# Mutating a nanobody against a DUF7683 domain

The target is a DUF7683 domain-containing protein from Pirellulaceae, and the sequence used here may be one domain of it.

Target sequence: MKLERLIRGYDKHTEDVVCEYPLECVPLQEMAAIYPTENDPWMYDCYPINDDSERLLRVHNDFPDLEKDTTDFFIECEASFPVD

Starting nanobody (VHH) sequence: QVQLVESGGGLVQAGGSLRLSCAVSGRTSRIRNMGWFRQAPGKEREFVATIHRSGGNTLYADSVKGRFTISRDTAKNMVFLQMNSLKIEDTALYYCAVSTIASSRFFPDEEYIAYWGQGTQVTVSS

Computed backbone of the complex, before any changes:
């Protein structure tokens, strides 16, 4: 099983996915200072991006400016399995 | 904070069809996957199907693949399970479930389910 983390953007009106940005690194220990991850230490859940988490992610990743007036952005985690 | 209400259960003859519905309400912004489990008498509850909130990514249990279709109405916060070619062994209490985890691959594990419905009975007779 391989975990792939990303920023996923949802249109505020339609709730459709409108953009996805891969993340090369999510620093889980530092994220624990921002989010209540005591029961989700691997951050499998979705977490809404705020100014602190965006700033921390930009240290480790490149992604476009986030248009927050029209779009809700989350840190998300996908899992993939090898093809049999 | 999230309420799930199932409907559409009932009695049907083997080979017949039913369509289950689940209305999802409350604070839904973190919901990522929606789907169905079922529990037959005397058995453990088992995964049936799940769909991502975007409507495109689906996963099915092997026992229902090709017979059941999960779908979503994004405008109404509804999820549906179209059950065709029903068999006696499909008789069970069917639960709507949702998770806040993006990957559908975690959905079959009940530990990762965030909210459950109360269930709707499906009974398949010969």
């Amino acid at each position: 099983m391989k975990l792939e983390r990303l920023i996923r953007g949802y249109d505020k009106h339609t709730e459709d996915v409108v953009c996805e940005y891969p993340l090369e690194c999510v620093p889980l220990q530092e994220m624990a200072a921002i989010y209540p991850t005591e029961n989700d230490p691997w951050m499998y859940d979705c977490y809404p991006i705020n100014d602190d988490s965006e700033r921390l992610l930009r240290v480790h990743n490149d992604f476009p400016d986030l248009e927050k007036d029209t779009t809700d952005f989350f840190i998300e985690c996908e899992a993939s399995f090898p093809v049999d | 904070q999230v309420q799930l209400v199932e409907s559409g259960g009932g009695l049907v003859q083997a080979g017949g069809s039913l369509r289950l519905s689940c209305a999802v309400s409350g604070r839904t912004s973190r919901i990522r996957n929606m789907g169905w489990f079922r529990q037959a008498p005397g058995k453990e509850r088992e995964f049936v199907a799940t769909i991502h909130r975007s409507g495109g990514n689906t996963l099915y249990a092997d026992s229902v693949k090709g017979r059941f279709t999960i779908s979503r109405d994004t405008a109404k916060n509804m999820v549906f399970l179209q059950m065709n070619s029903l068999k006696i062994e499909d008789t069970a209490l069917y639960y709507c479930a949702v998770s806040t985890i993006a990957s559908s691959r975690f959905f079959p594990d009940e530990e990762y389910i965030a909210y459950w419905g109360q269930g709707t009975q499906v009974t398949v007779s010969s």

The site combines target strands, which carry Arg8, Tyr10, Phe74 and Glu76 through Ala79, with loops that carry Met1, Glu15, Tyr44 through Tyr47, and Phe81. It mixes acidic and aromatic side chains. Numbering is sequential along each chain, without an antibody scheme.

In the starting nanobody, Arg30 and Arg32 of CDR1 form salt bridges with target Asp45 and Glu76, respectively, and Arg53 of CDR2 pairs with target Glu15. CDR3 runs from target Tyr44 and Cys46 across to Ala79 and Phe81.

All structures and outcomes here are computed predictions, not laboratory measurements. Each variant is made from, and compared with, the best design so far, called the baseline.

## T100R

T100R ranks far lower than the starting design. Thr100 in CDR3 hydrogen-bonds to target Asp45, and its backbone pairs with that of target Cys46. Arginine seems a natural partner for aspartate, but the variant has no reliable predicted pose, so contacts cannot explain the drop.

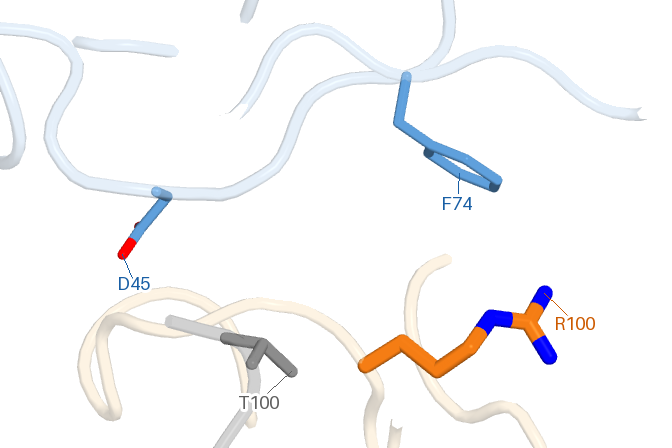
T100R beside target Asp45 and Phe74, with the old side chain gray, the new one orange and target residues blue. Throughout, dashed lines are the polar contacts of just the one model drawn; a bond that most other predictions lack is treated as absent in the text.

## R30Y+S103K

With R30Y+S103K, computed binding goes down sharply. Binder Arg30 pairs with target Asp45 and hydrogen-bonds to the Cys46 backbone, while binder Ser103 lies against target Glu78 and hydrogen-bonds to the Ala79 backbone. Tyrosine cannot keep the salt bridge, but the new pose is uncertain and either mutation could be responsible.

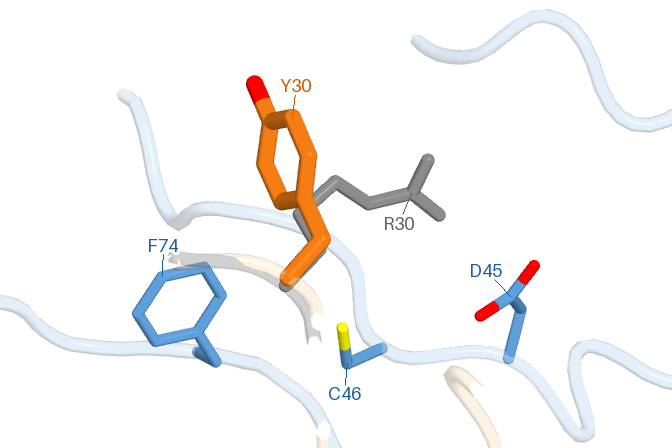
R30Y overlaid on the earlier pose, with target Asp45, Cys46 and Phe74.

## S103T

S103T is predicted to weaken binding. Threonine keeps the hydroxyl but adds a methyl group close to the backbone. That branch may fit poorly against target Glu78 and Ala79, although the complex is too uncertain to show it.

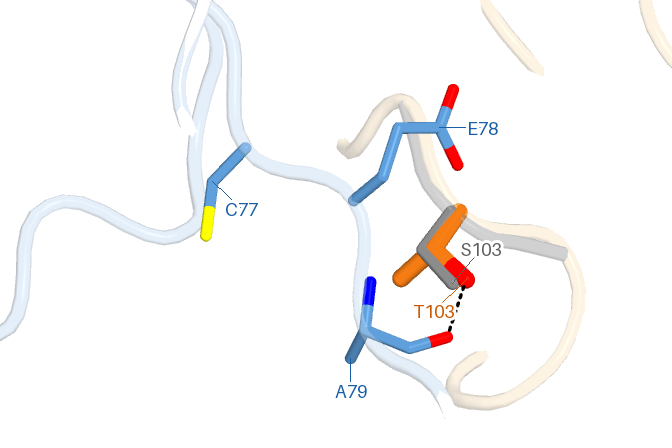
S103T beside target Cys77, Glu78 and Ala79.

## R53F+I101L

R53F+I101L ranks far lower. Binder Arg53 rests on target Tyr10 and pairs with Glu15, and binder Ile101 touches target Tyr44. One mutation removes a charge and the other reshapes a hydrophobic side chain. No dependable pose emerges, and their effects cannot be separated.

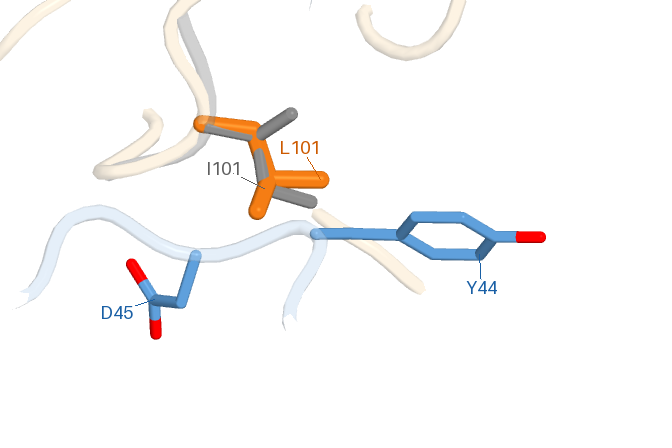
I101L overlaid on the earlier pose, with target Tyr44 and Asp45.

## R105F

R105F leaves computed binding essentially unchanged. Arg105 in CDR3 lies against target Ala79 and Phe81, whereas phenylalanine keeps only the Phe81 contact. With no salt bridge to lose, a ring may be an adequate substitute in this setting. The baseline keeps arginine.

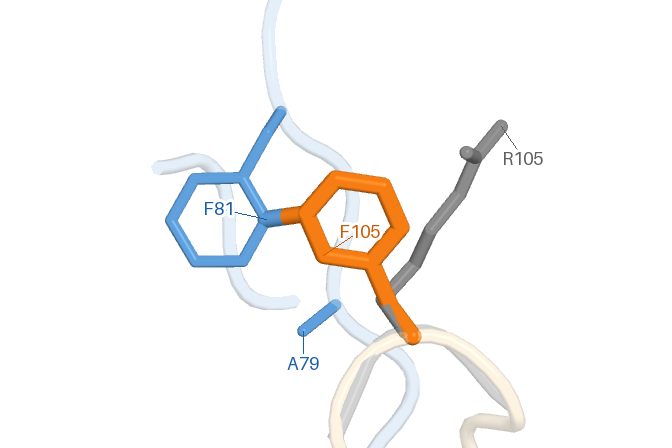
R105F beside target Ala79 and Phe81.

## R32L

R32L is predicted to weaken binding greatly. Binder Arg32 hydrogen-bonds to target Tyr10, forms a salt bridge with Glu76, and nestles against Cys46 and Phe74. Leucine can supply neither polar interaction, which may be why the nanobody can no longer be placed with confidence.

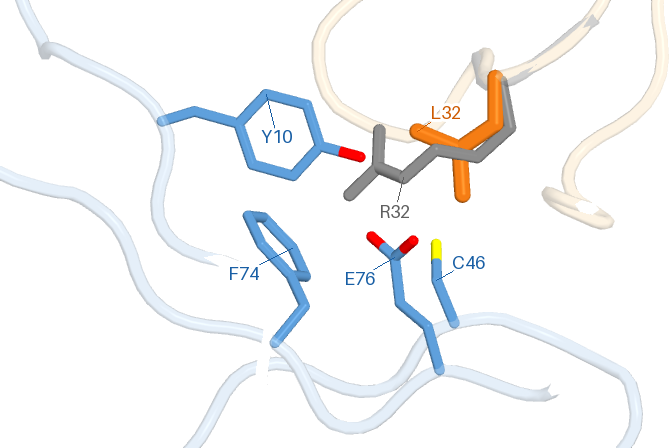
R32L overlaid on the earlier pose, with target Tyr10, Cys46, Phe74 and Glu76.

## S103L

Computed binding goes down steeply with S103L. A bulkier, nonpolar side chain replaces the serine that hydrogen-bonds to the backbone of target Ala79. Lost polarity or awkward shape beside target Glu78 could be the cost, but the pose is unresolved.

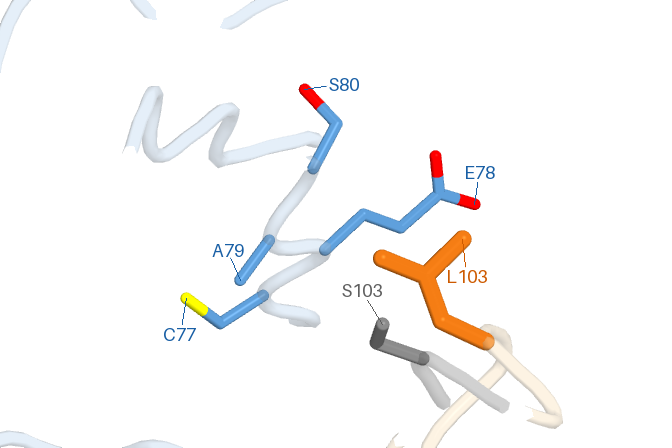
S103L beside target Cys77 through Ser80.

## R32Y

R32Y ranks far lower. Tyrosine could in principle pack among target Tyr10 and Phe74 and donate a hydrogen bond, yet no convincing complex results. Like leucine, it lacks a positive charge for target Glu76, suggesting that this charge matters.

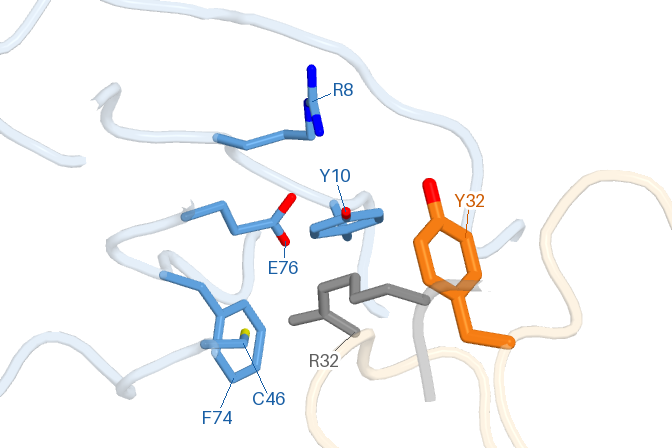
R32Y among target Arg8, Tyr10, Cys46, Phe74 and Glu76.

## H52K+T100R

H52K+T100R ranks far higher and becomes the baseline. His52 in CDR2 only grazes target Arg8, Tyr10 and Val17, whereas lysine reaches target Glu78 to form a salt bridge. Binder Arg100 packs against target Asp45, forms a salt bridge with it, and preserves the backbone hydrogen bond to Cys46. Binder Arg53 loses its contact with target Tyr10.

T100R alone ranks far lower, so adding Lys52 reverses its outcome, perhaps by anchoring a pose in which both salt bridges can form. H52K is not tested alone, so its independent effect is unknown.

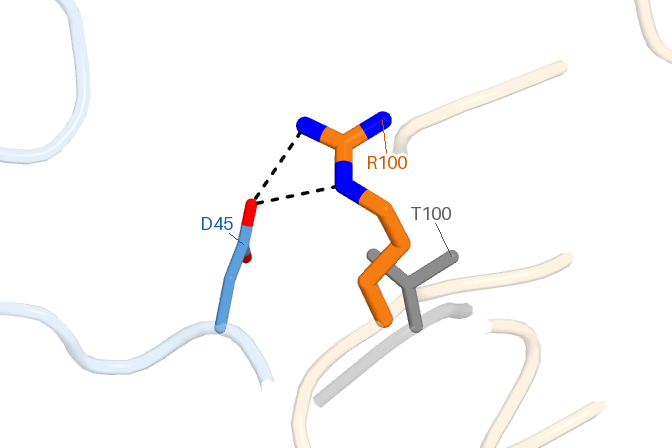
T100R beside target Asp45.

## S103T with Lys52 and Arg100

On the new baseline, S103T is predicted to weaken binding greatly. Binder Ser103 still sits against target Glu78 and Ala79, and threonine again leaves the pose uncertain. The added salt bridges apparently do not make a branched side chain acceptable here.

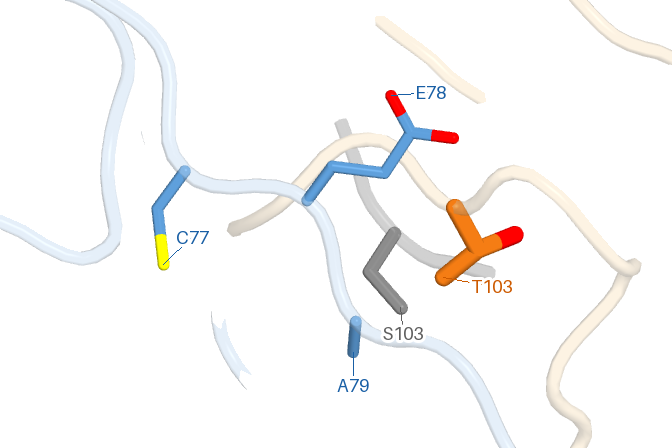
S103T near target Cys77, Glu78 and Ala79.

## R105F with Lys52 and Arg100

R105F now sends computed binding far down. Binder Arg105 touches only target Phe81 in this baseline, and the variant has no trustworthy pose. That contact does not explain why a previously neutral mutation becomes costly. A result from one background need not transfer to another.

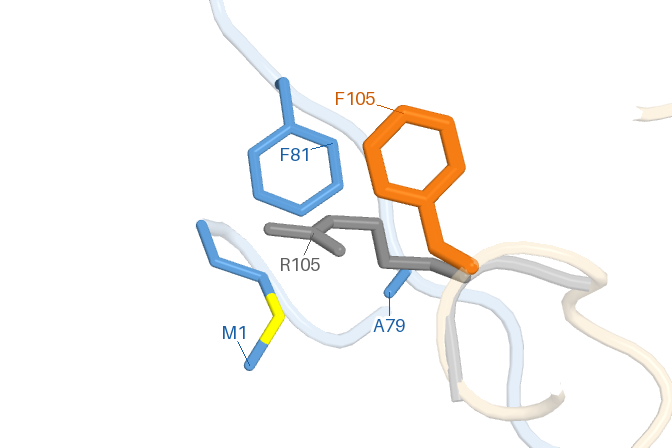
R105F overlaid on the earlier pose, with target Met1, Ala79 and Phe81.

## A102F+S103T

A102F+S103T ranks far lower. The two small binder residues lie along the target strand, Ala102 against Glu76 and Ser103 against Glu78 and Ala79, and the variant cannot be placed reliably. Phenylalanine may crowd the strand, but S103T alone already causes a large drop.

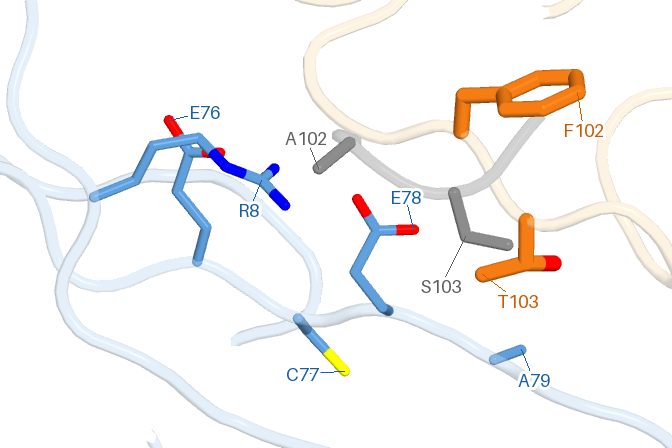
A102F+S103T overlaid on the earlier pose, with target Arg8 and Glu76 through Ala79.

## I101F

With I101F, computed binding goes down sharply. Binder Ile101 fits against target Tyr44 and Asp45. A rigid ring may not suit that space, though this remains a guess because the new arrangement is poorly defined.

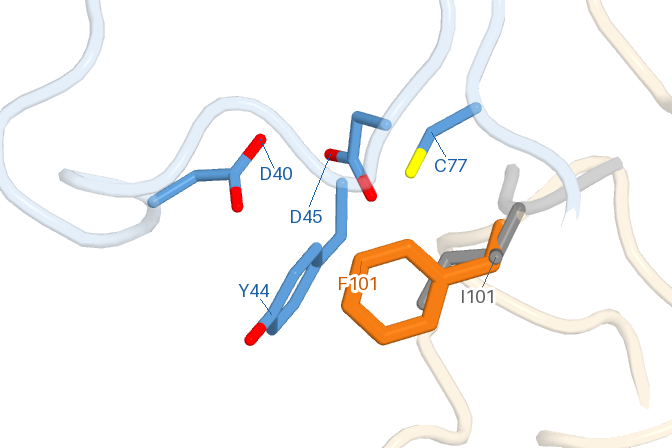
I101F overlaid on the earlier pose, with target Asp40, Tyr44, Asp45 and Cys77.

## P108L

P108L is predicted to strengthen binding and is carried forward. Neither proline nor leucine at this CDR3 position makes a lasting target contact, and binder Phe106 loses its contact with target Met1. The contacts do not explain the gain, although removing proline might let the loop settle differently.

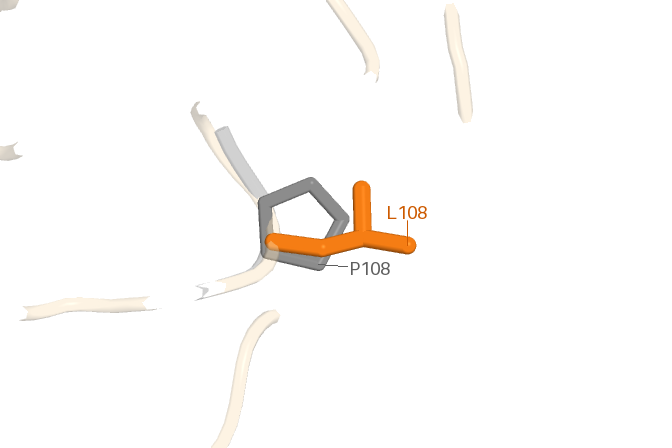
P108L, with no target residue close enough to draw.

## I101R+R105I

I101R+R105I ranks lower. Binder Arg101 keeps isoleucine's contacts with target Tyr44 and Asp45 and adds salt bridges to Asp40 and Asp45. Binder Ile105 touches target Ala79 and Ser80 as well as Phe81.

Elsewhere in the binder, Arg32 gains target Phe74, Phe106 trades target Leu3 for Ala79, and Tyr112 loses target Tyr44. Neither mutation can be singled out, and new salt bridges evidently do not guarantee a higher rank.

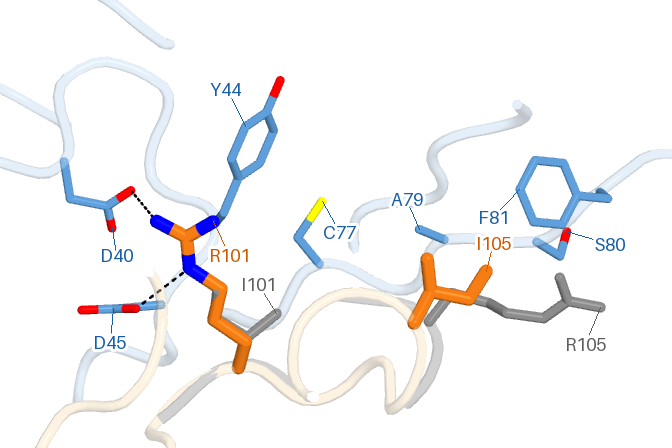
I101R+R105I with target residues including Asp40, Tyr44, Asp45, Ala79 and Phe81.

## S54A

Computed binding goes up with S54A, which joins the baseline. Ser54 in CDR2 only brushes target Tyr10 and Glu15 through Val17, whereas alanine rests against target Arg8. Binder Arg32 and Arg53 regain contacts with target Phe74 and Tyr10, respectively. Closer packing may outweigh a potential repulsion, since binder Lys52 now lies near the positive target Arg8.

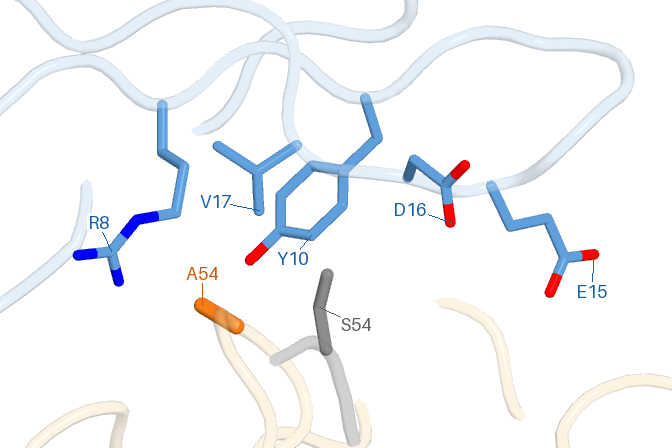
S54A beside target Arg8, Tyr10 and Glu15 through Val17.

## R100M

R100M is predicted to weaken binding greatly. Methionine is long and flexible but cannot replace arginine's salt bridge to target Asp45, and the pose becomes uncertain. The charge probably matters in this Lys52 background, even though introducing it alone into the starting design is unfavorable.

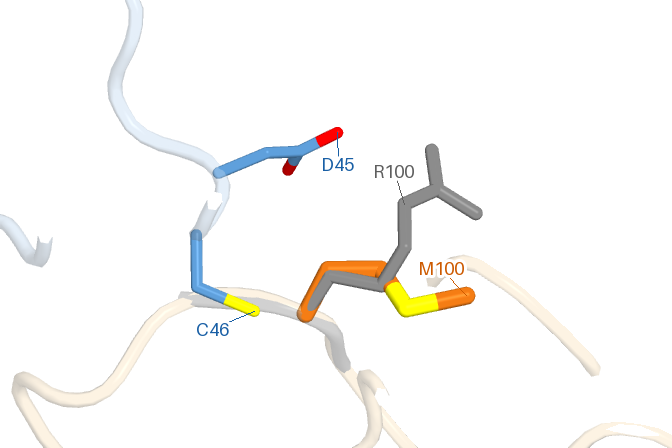
R100M overlaid on the earlier pose, with target Asp45 and Cys46.

## S103Y

S103Y ranks lower, so serine stays. Tyrosine keeps the backbone hydrogen bond that binder Ser103 now makes with target Cys77, but exchanges packing against target Glu78 for Met1, Leu3 and Ala79. Binder Arg32, Arg105 and Phe106 lose target Phe74, Phe81 and Met1, respectively. A large residue can therefore fit in this background, apparently at the expense of other contacts.

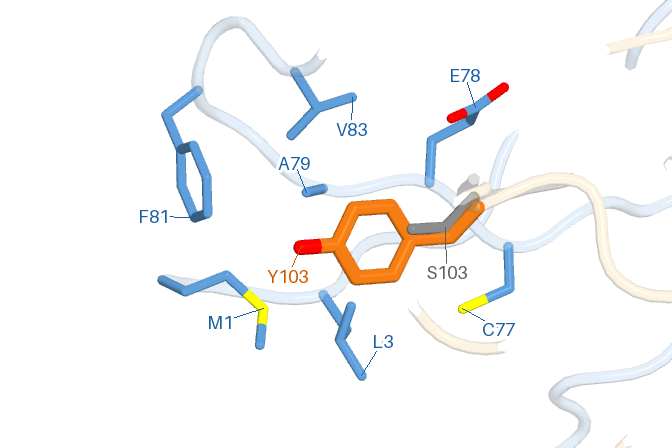
S103Y with target residues including Met1, Leu3, Cys77, Glu78 and Ala79.

## The resulting design: H52K+S54A+T100R+P108L

The best design carries H52K+S54A+T100R+P108L. It ranks far higher than the start, and its interface is predicted with confidence.

Final sequence: QVQLVESGGGLVQAGGSLRLSCAVSGRTSRIRNMGWFRQAPGKEREFVATIKRAGGNTLYADSVKGRFTISRDTAKNMVFLQMNSLKIEDTALYYCAVSRIASSRFFLDEEYIAYWGQGTQVTVSS

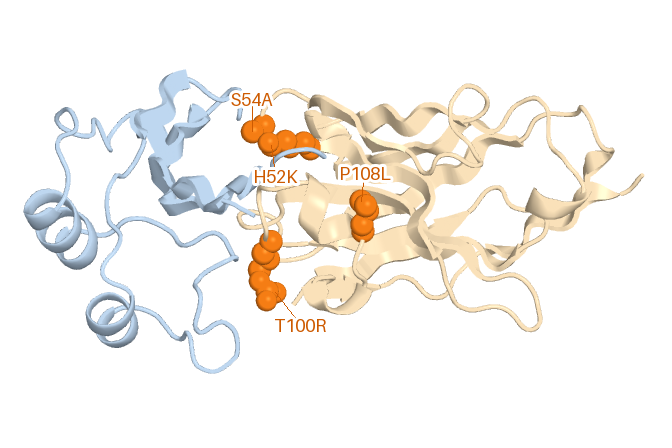
The whole final complex, with the target pale blue, the binder pale orange and side chains that differ from the start as orange spheres.

## What this target wants from a binder

The predictions favor long, positive side chains matched to particular target acids: binder Arg32 to Glu76, Lys52 to Glu78, and Arg100 to Asp45. Arg100 is favored only in the company of Lys52. Placement seems to matter more than the number of charge pairs, since the starting salt bridges of binder Arg30 and Arg53 are absent from the final interface. Arg30 still holds target Cys46 and also touches Tyr47, while Arg53 rests on target Tyr10.

CDR3 also binds through its backbone in the model, with position 100 hydrogen-bonded to target Cys46 and position 103 to target Cys77. The favored design keeps small Ala102 and Ser103 against the target strand, and places Ala54 against target Arg8. Around them, binder Ile101, Phe106 and Tyr112 cover target Tyr44, and Arg105 lies on target Phe81. Leucine is preferred to proline at binder position 108 without any steady contact.

The predictions argue against uncharged replacements for Arg32, any of the tested substitutes for Ser103, and phenylalanine at position 101. Once Lys52 and Arg100 are in place, they also disfavor methionine at 100 and phenylalanine at 105.